The starting design was a nanobody modelled against the septum formation initiator of Streptomyces, or possibly one domain of that protein.

Target sequence: MAGIQIGLIAYTAQQAGTAARSGARAASLQESAQDGCVNAISDWLSVGCSAAEGAEEVTVTATVDIPSIVPGWDFGTAQKTATMPLDH

Starting nanobody: EVQLLESGGGLVQAGDSLRLSCAASGRTSSIPVMGWFRQAPGKEREFVAAILWAIGKTYYADSVKGRFTISRDNAKNTVYLQMNSLKPEDTAIYYCAAEGGNGYVTLDKAEDYTYWGQGTQVTVSS

Backbone model:
């Protein structure tokens, strides 16, 4: 059980990174960052994304809830960021 | 569900320094961006500085670059604005602002920020 839970934490972190990159690409193309985040990762994971646009770039932060298979334990969230230049 | 409380404003002379604080309370774990805006009498609210909470990246208006520094204290959920070399033109009400999560914020657009403090007055005399 512990090994599976460690794998879920690592998997969730990888998924958060994928979500952040996909969301940042979407935001850089003036599309929905949230849709880019959600569509890039497994449907059973819960992801929230926020996008922050500066003058030359957009940064997306993806936050994914870490699933717990250990009763009574909470492993929190995995959070990753990605930055893409703005194209015109 | 996020409340912002500014402090540290006051009356100072040109060339002086002040440090503003903005303490966030409530549901703060999902705030991705915090920033400072200011509004002088008869003018529109103006972007001053912002910080991306997750990575600590900072952004500044050109008018304050090199004089103002935004920083954060993760443990206290507090953002600071260190204002050095103050000028009479810096006189304004300074507002702390935060984005609410799962949204899109253009960092220098006040209307994209969800939560606002009540403001703290900064007056710089010559």
């Amino acid at each position: 059980m512990a090994g599976i839970q460690i794998g879920l934490i690592a998997y969730t972190a990888q998924q958060a990174g994928t979500a952040a990159r996909s969301g940042a690409r979407a935001a850089s193309l003036q599309e929905s960052a949230q849709d880019g985040c959600v569509n890039a990762i497994s449907d059973w994971l819960s992801v929230g994304c926020s996008a922050a646009e500066g003058a030359e770039e957009v940064t997306v932060t993806a936050t994914v809830d870490i699933p717990s298979i250990v009763p009574g334990w909470d492993f929190g969230t995995a959070q990753k960021t990605a930055t893409m230049p703005l194209d015109h | 569900e996020v409340q912002l409380l500014e402090s540290g404003g006051g009356l100072v002379q040109a060339g002086d320094s002040l440090r503003l604080s903005c303490a966030a309370s409530g549901r703060t774990s999902s705030i991705p961006v915090m920033g400072w805006f200011r509004q002088a009498p008869g003018k529109e609210r103006e972007f001053v500085a912002a910080i991306l909470w997750a990575i600590g990246k900072t952004y500044y208006a050109d008018s304050v670059k090199g004089r103002f520094t935004i920083s954060r204290d993760n443990a206290k959920n507090t953002v600071y604005l260190q204002m050095n070399s103050l000028k009479p033109e810096d006189t304004a009400i300074y507002y702390c602002a935060a984005e609410g999560g799962n949204g899109y914020v253009t960092l220098d657009k006040a209307e994209d920020y969800t939560y606002w403090g009540q403001g703290t007055q900064v007056t710089v005399s010559s």

Residues were numbered sequentially along each chain, not by an antibody convention. CDR3 lay along a target strand, where binder Gly103, Val105 and Leu107 made backbone hydrogen bonds with target Ala51 and Glu53. CDR1 rested Pro32 against target Ser50, while CDR2 reached target Glu57, Thr59 and Thr81. All structures and binding outcomes were computed predictions rather than measurements. Each design carried substitutions in the binder and was compared with its parent, the best design up to that point.

The first design combined Tyr59Phe and Asn102Leu. Tyr59 had contacted target Gly54 and hydrogen-bonded to Glu57, while Asn102 had lain against target Gly48 and bonded to the Cys49 backbone. Introduced into the parent, the pair impaired predicted binding. No reliable placement emerged. Both substitutions removed polar groups, but their effects could not be separated.

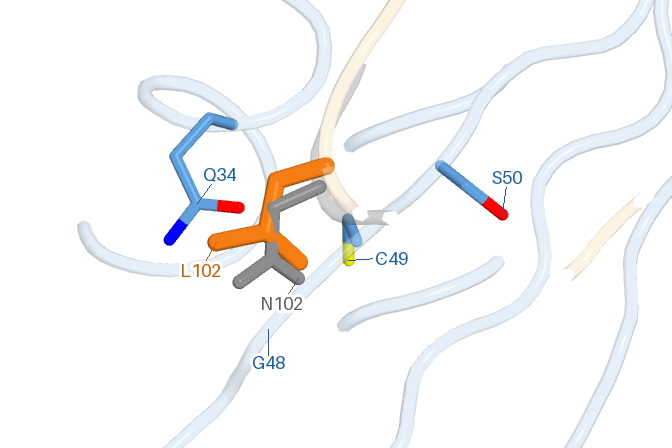
Asn102Leu near target Gly48 and Cys49, with the old side chain gray, the new one orange and target residues blue. Throughout, dashed lines are the polar contacts of just the one model drawn; a bond that most other predictions lack is treated as absent in the text.

Gly103Ser, Tyr104Met and Val105Met altered the centre of CDR3, where all three original residues had met target Ala51 and the latter two had bonded to Glu53. Predicted binding strength was far lower than for the parent. The complex could not be modelled with confidence, perhaps because the strand pairing had been disturbed.

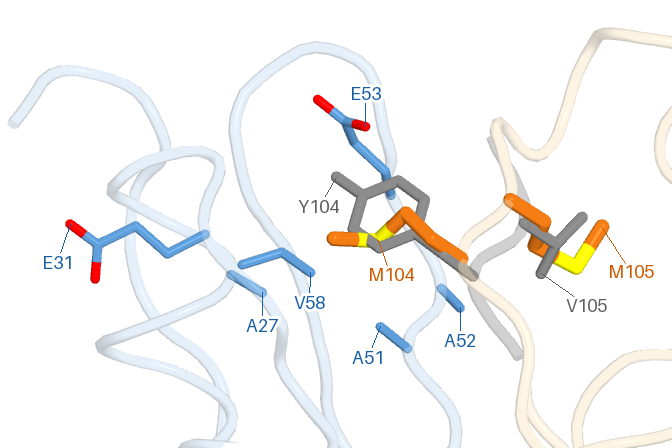
Tyr104Met and Val105Met beside target Ala51, Ala52 and Glu53.

Next came Val33Thr and Leu52Phe. Val33 had only grazed target Ala52, whereas Leu52 had rested against target Thr59. With these in the binder, predicted affinity fell sharply. The binding position became uncertain, leaving no contacts to explain the loss.

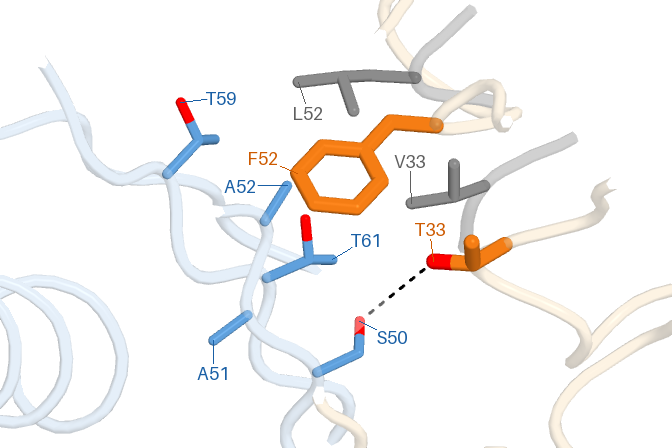
Leu52Phe and Val33Thr near target Ala52 and Thr59.

Val33Thr was then paired with Ala54Met, replacing an alanine at the fringe of target Thr61, Gln79 and Thr81. In the predictions, this mutant looked about as good as the parent, which was retained. Thr33 stayed peripheral, and Met54 spread over target Gln79, Lys80 and Thr81 without evident benefit. The tolerance of Thr33 here suggested that Phe52 had been the larger problem in the preceding design.

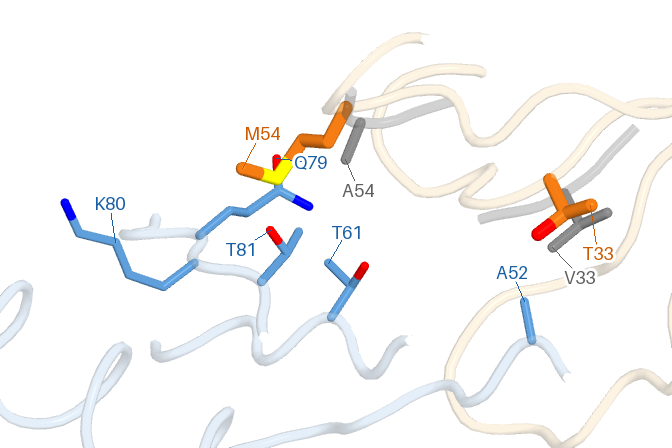
Ala54Met and Val33Thr with target Ala52, Gln79, Lys80 and Thr81.

The fifth design carried Tyr59Phe, Glu99Val and Tyr104Asn. The tyrosines had hydrogen-bonded to target Glu57 and Glu53, respectively, and Glu99 had skimmed target Ser50. Together, the substitutions strengthened predicted binding, and this design became the parent. Asn104 kept contact with target Ala51 and bonded to the backbone of Glu31 and Ala33. Phe59 retained only target Gly54, and Val99 had no stable partner. The short amide at 104 plausibly anchored CDR3 to a further part of the target, although removing a negative charge near an acidic surface might also have helped.

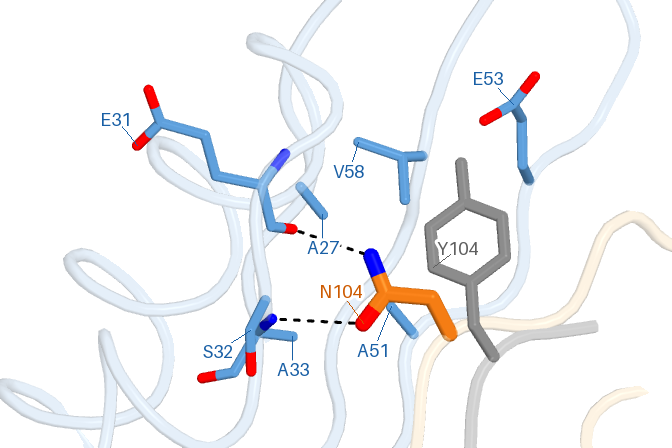
Tyr104Asn among target Glu31, Ala33, Ala51 and Glu53.

Ala54Gly, Gly103Ser and Asn104Tyr followed. Ala54 had been marginal, Gly103 now bonded to the backbone of target Cys49 and Ala51, and Asn104 held target Glu31 and Ala33. Binding was predicted to be much weaker than for the parent. Gly54 remained marginal, Ser103 lost the Cys49 bond, and Tyr104 returned to target Glu53 at the expense of the Glu31 and Ala33 bonds. Those lost backbone interactions probably mattered most.

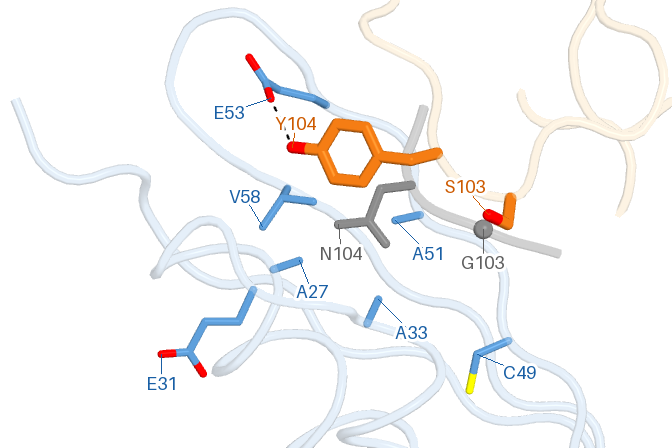
Asn104Tyr and Gly103Ser with target Glu31, Ala33, Cys49 and Glu53.

Phe59Trp and Thr106Lys replaced a ring lying against target Gly54 and a threonine that scarcely reached target Glu53. When both were introduced, predicted affinity rose, making this the new parent. Trp59 settled against target Ala52 and hydrogen-bonded to Glu57, while Lys106 lay along target Glu53 and formed a salt bridge with it. Both seemed suited to this acidic patch, the indole offering a hydrogen-bond donor that phenylalanine lacked and the lysine a complementary charge.

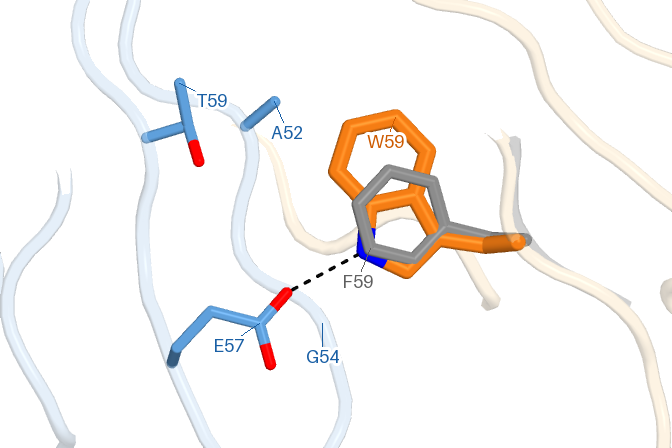
Phe59Trp near target Ala52, Gly54 and Glu57.

The eighth design introduced Gly103Lys and Asn104Ser, at the residues bonded to target Cys49 and Ala51 and to target Glu31 and Ala33, respectively. By prediction, it looked like a large step backward. Lys103 lost the backbone pairing, Ser104 bonded to target Ala51 instead of its former partners, and the Lys106 salt bridge disappeared. Position 103 may have had no room for a side chain, or needed the backbone freedom of glycine.

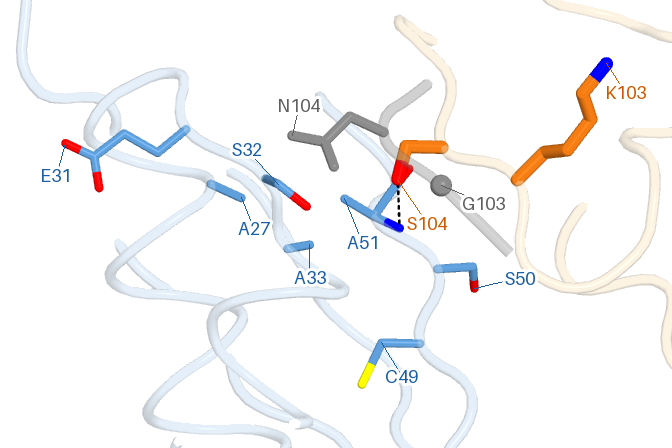
Asn104Ser and Gly103Lys near target Glu31, Ala33, Cys49 and Ala51.

Gly101Asp and Asn102Asp affected a glycine brushing target Ser50 and an asparagine resting on target Gly48 and Cys49. Placed in the parent, they weakened predicted binding. The contacts were essentially unchanged and did not explain this, although added negative charge could have been unfavourable against an acidic target.

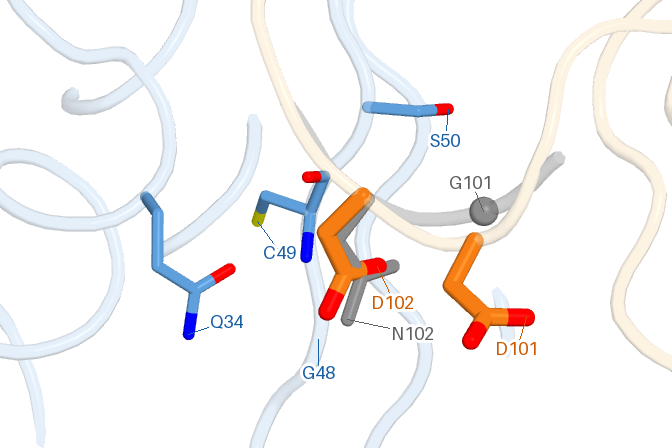
Asn102Asp and Gly101Asp beside target Gly48, Cys49 and Ser50.

Asn102Gly and Lys106Thr changed the residues covering target Gly48 and Cys49 and bridging to target Glu53. Computed binding strength was far below that of the parent. Gly102 and Thr106 made only glancing contacts, so the shorter residues had presumably given up both surface coverage and charge pairing.

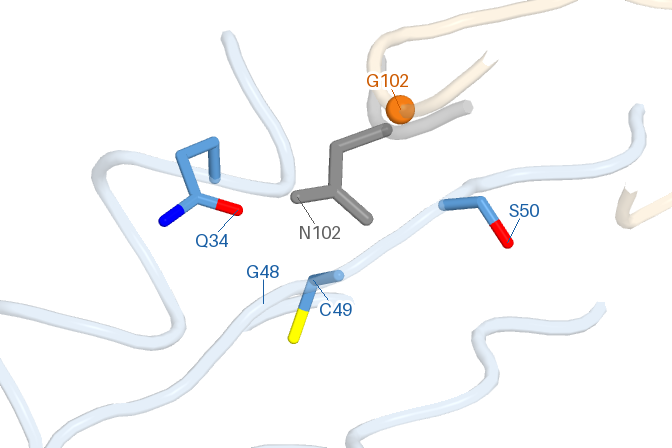
Asn102Gly near target Gly48, Cys49 and Ser50.

Leu52Phe was revisited alongside Leu107Ile. Leu52 had contacted target Thr59, and Leu107 had lain against target Ala52 and Glu53, bonding to the latter's backbone. With these substitutions, predicted affinity fell. Phe52 additionally reached target Ala52 and Thr61, and Ile107 added Gly54, but the Lys106 salt bridge was lost. Broader contact apparently did not compensate for a disturbed charge pair.

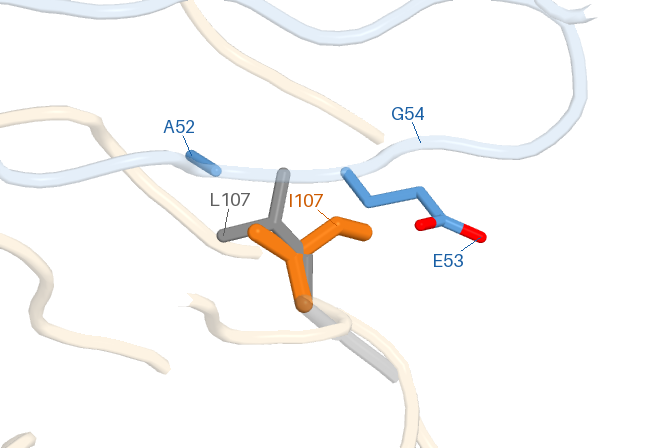
Leu107Ile against target Ala52, Glu53 and Gly54.

The twelfth design joined Ala54Ser, at the edge of target Thr61, to Lys106Leu, at the salt bridge with target Glu53. This mutant looked like a setback for predicted binding. Ser54 gained a hydrogen bond to Thr61, and Leu106 still lay against Glu53 but could not pair with its charge. This suggested that lysine contributed more than its hydrocarbon stem.

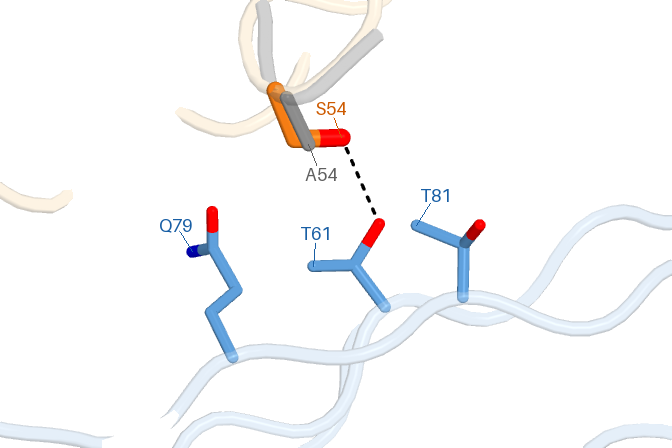
Ala54Ser near target Thr61, Gln79 and Thr81.

Leu52Lys and Leu107Val replaced the leucines resting on target Thr59 and on target Ala52 and Glu53. Swapped into the parent, they severely impaired predicted binding. No dependable arrangement was found. A charge at a nonpolar contact and a shorter, branched residue in the paired strand were both plausible causes.

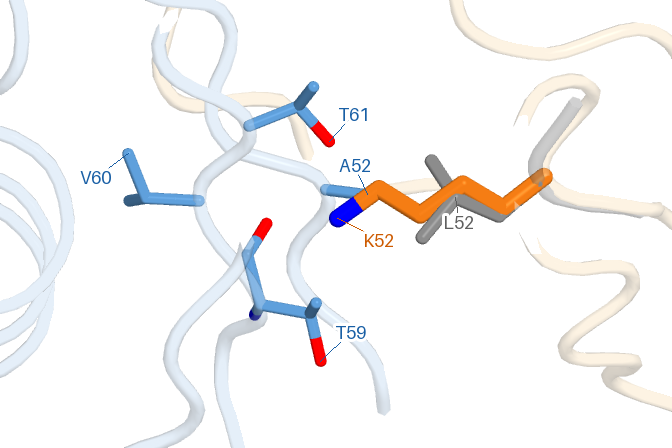
Leu52Lys near target Ala52 and Thr59, with the variant superimposed on the parent's pose.

Asn104Tyr was next combined with Lys106Ile, altering the partners of the target Glu31 and Ala33 backbone and of the Glu53 side chain. Predicted binding strength was lower than for the parent. Tyr104 hydrogen-bonded to Glu53 and Ile106 lay against it, but the original polar interactions were gone. As in the sixth design, the tyrosine's bond seemed a poor exchange for those of asparagine.

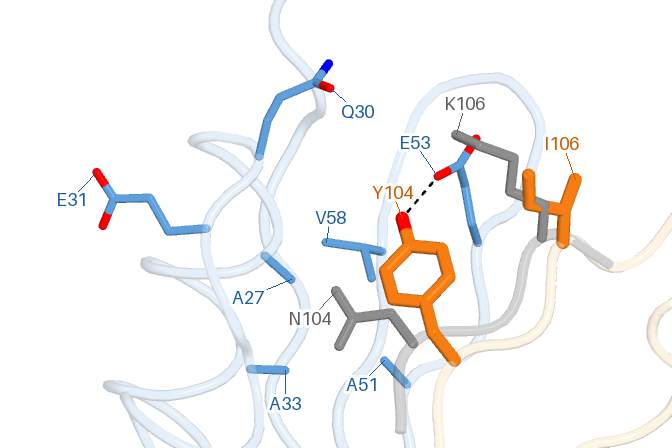
Asn104Tyr and Lys106Ile with target Glu31, Ala33 and Glu53.

Leu52Val and Ala54Lys changed the CDR2 contact with target Thr59 and the slight one with target Thr61, Gln79 and Thr81. When they were introduced, predicted affinity dropped steeply. Lys54 lay against Gln79 and Thr81, but Val52 hardly reached Thr59, and the hydrogen bonds from binder Lys57 to target Thr59 and binder Trp59 to target Glu57 were lost. Valine may have been too short to keep the loop seated.

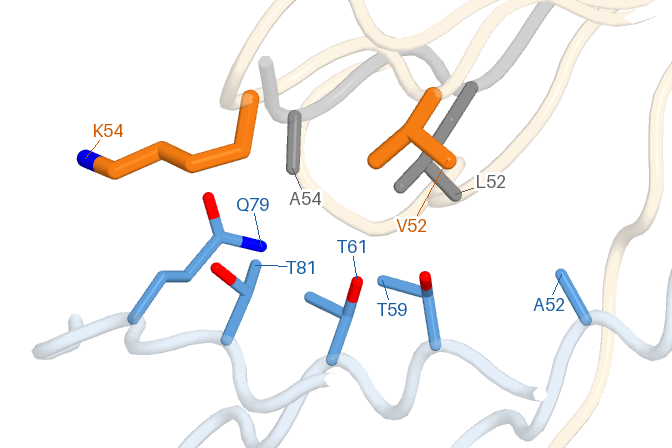
Ala54Lys and Leu52Val near target Thr59, Gln79 and Thr81.

The sixteenth design carried Lys57Trp, Gly103Val and Leu107Tyr. Lys57 had formed a salt bridge with target Glu57 and a hydrogen bond with Thr59, while Gly103 and Leu107 had paired with the target strand. In the predictions, this looked like a major regression. The nanobody could not be placed reliably, possibly because bulk had been added at several close contacts while a charge pair was removed.

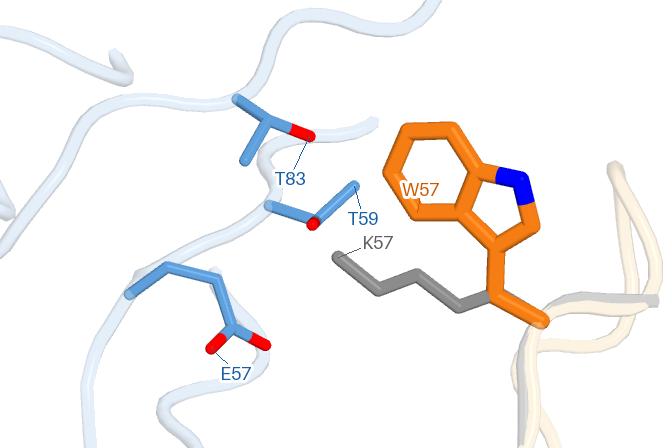
Lys57Trp near target Glu57 and Thr59, with the variant overlaid on the parent's pose.

Lys57Tyr altered the same salt-bridging residue, together with Val105Arg, where valine had bonded to the backbone of target Ala51 and Glu53. In the parent background, the pair greatly reduced predicted binding. Again the placement was uncertain. Tyrosine could not supply lysine's charge, and arginine might have crowded the strand pairing.

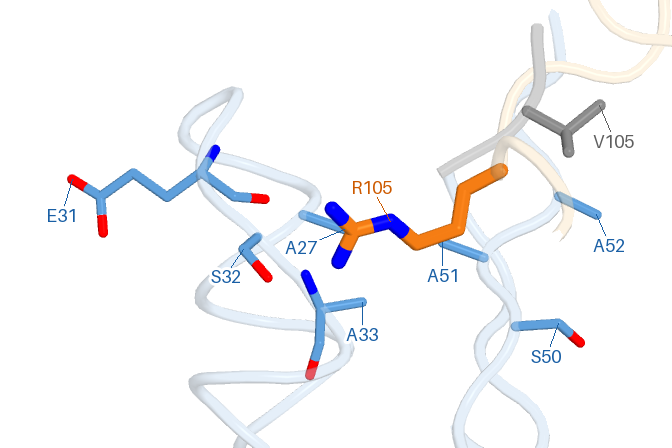
Val105Arg near target Ala51 and Ala52, with the variant superimposed on the parent's pose.

Leu52Thr and Trp59Asn replaced the leucine on target Thr59 and the tryptophan engaging target Ala52 and Glu57. Modelled binding was far weaker than for the parent. Thr52 merely brushed target Ala52, Asn59 skimmed target Gly54 and Ala55, and binder Lys57 lost its bond to target Thr59. These small polar residues probably could not fill the space left by the larger side chains.

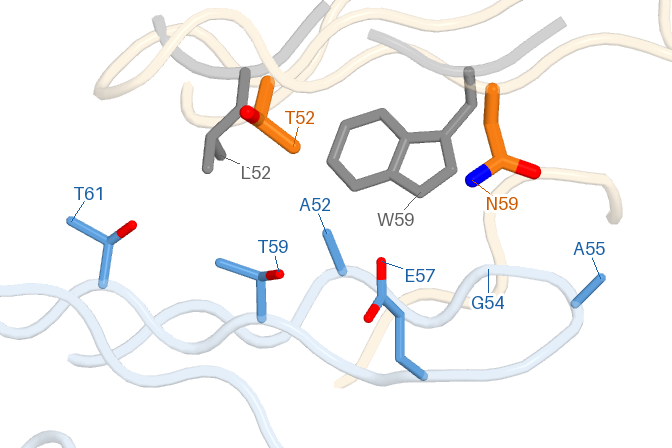
Trp59Asn and Leu52Thr near target Ala52, Glu57 and Thr59.

Pro32Glu, Leu52Phe and Gly103Leu changed the residues meeting target Ser50, target Thr59, and the backbone of target Cys49 and Ala51, respectively. With all three in the binder, predicted affinity fell sharply. No convincing complex was obtained. Blame could not be apportioned, although every earlier design that replaced Leu52 or Gly103 had also fared worse.

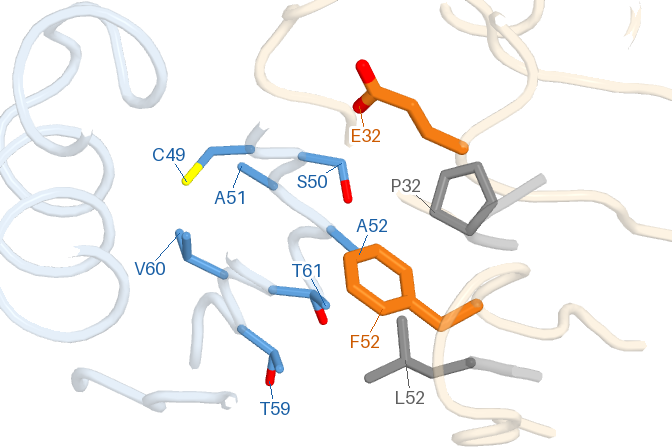
Leu52Phe and Pro32Glu near target Ser50, Ala52 and Thr59.

The best design overall was the seventh, which differed from the start by Tyr59Trp, Glu99Val, Tyr104Asn and Thr106Lys. Its interface was modelled with confidence, and its predicted binding was far stronger than that of the starting nanobody.

Final sequence: EVQLLESGGGLVQAGDSLRLSCAASGRTSSIPVMGWFRQAPGKEREFVAAILWAIGKTWYADSVKGRFTISRDNAKNTVYLQMNSLKPEDTAIYYCAAVGGNGNVKLDKAEDYTYWGQGTQVTVSS

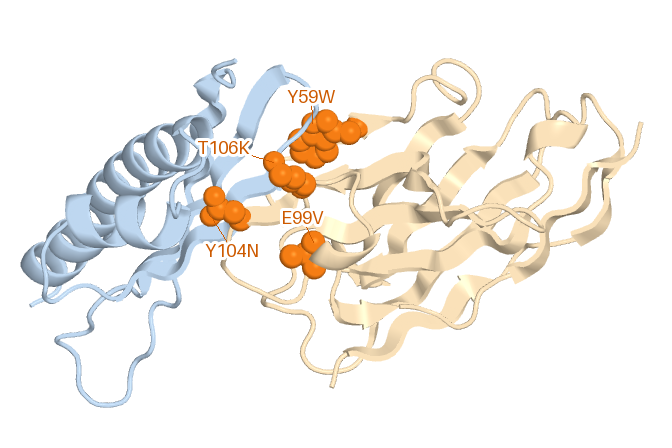
The whole final complex, with the target pale blue, the binder pale orange and side chains differing from the start shown as orange spheres.

Taken together, the predictions favoured a CDR3 that paired with the target strand from Cys49 to Glu53 through binder Gly103, Val105 and Leu107, with no side chain at 103. Binder Asn102 covered target Gly48 and Cys49, and a short amide at 104 reached the backbone of target Glu31 and Ala33. The target's glutamates were best met by positive charges and hydrogen-bond donors: binder Lys106 at Glu53, and binder Lys57 and Trp59 at Glu57. Binder position 52 favoured a medium-sized aliphatic residue, leucine, against target Thr59, while binder Pro32 and Ile55 supplied nonpolar contacts with target Ser50 and Thr81. Because substitutions were made in groups, these individual preferences remained inferences. The predictions argued against adding negative charge to CDR3, crowding the paired strand, removing either lysine, shrinking residue 52 or 59, or trading backbone hydrogen bonds and salt bridges for extra surface contact.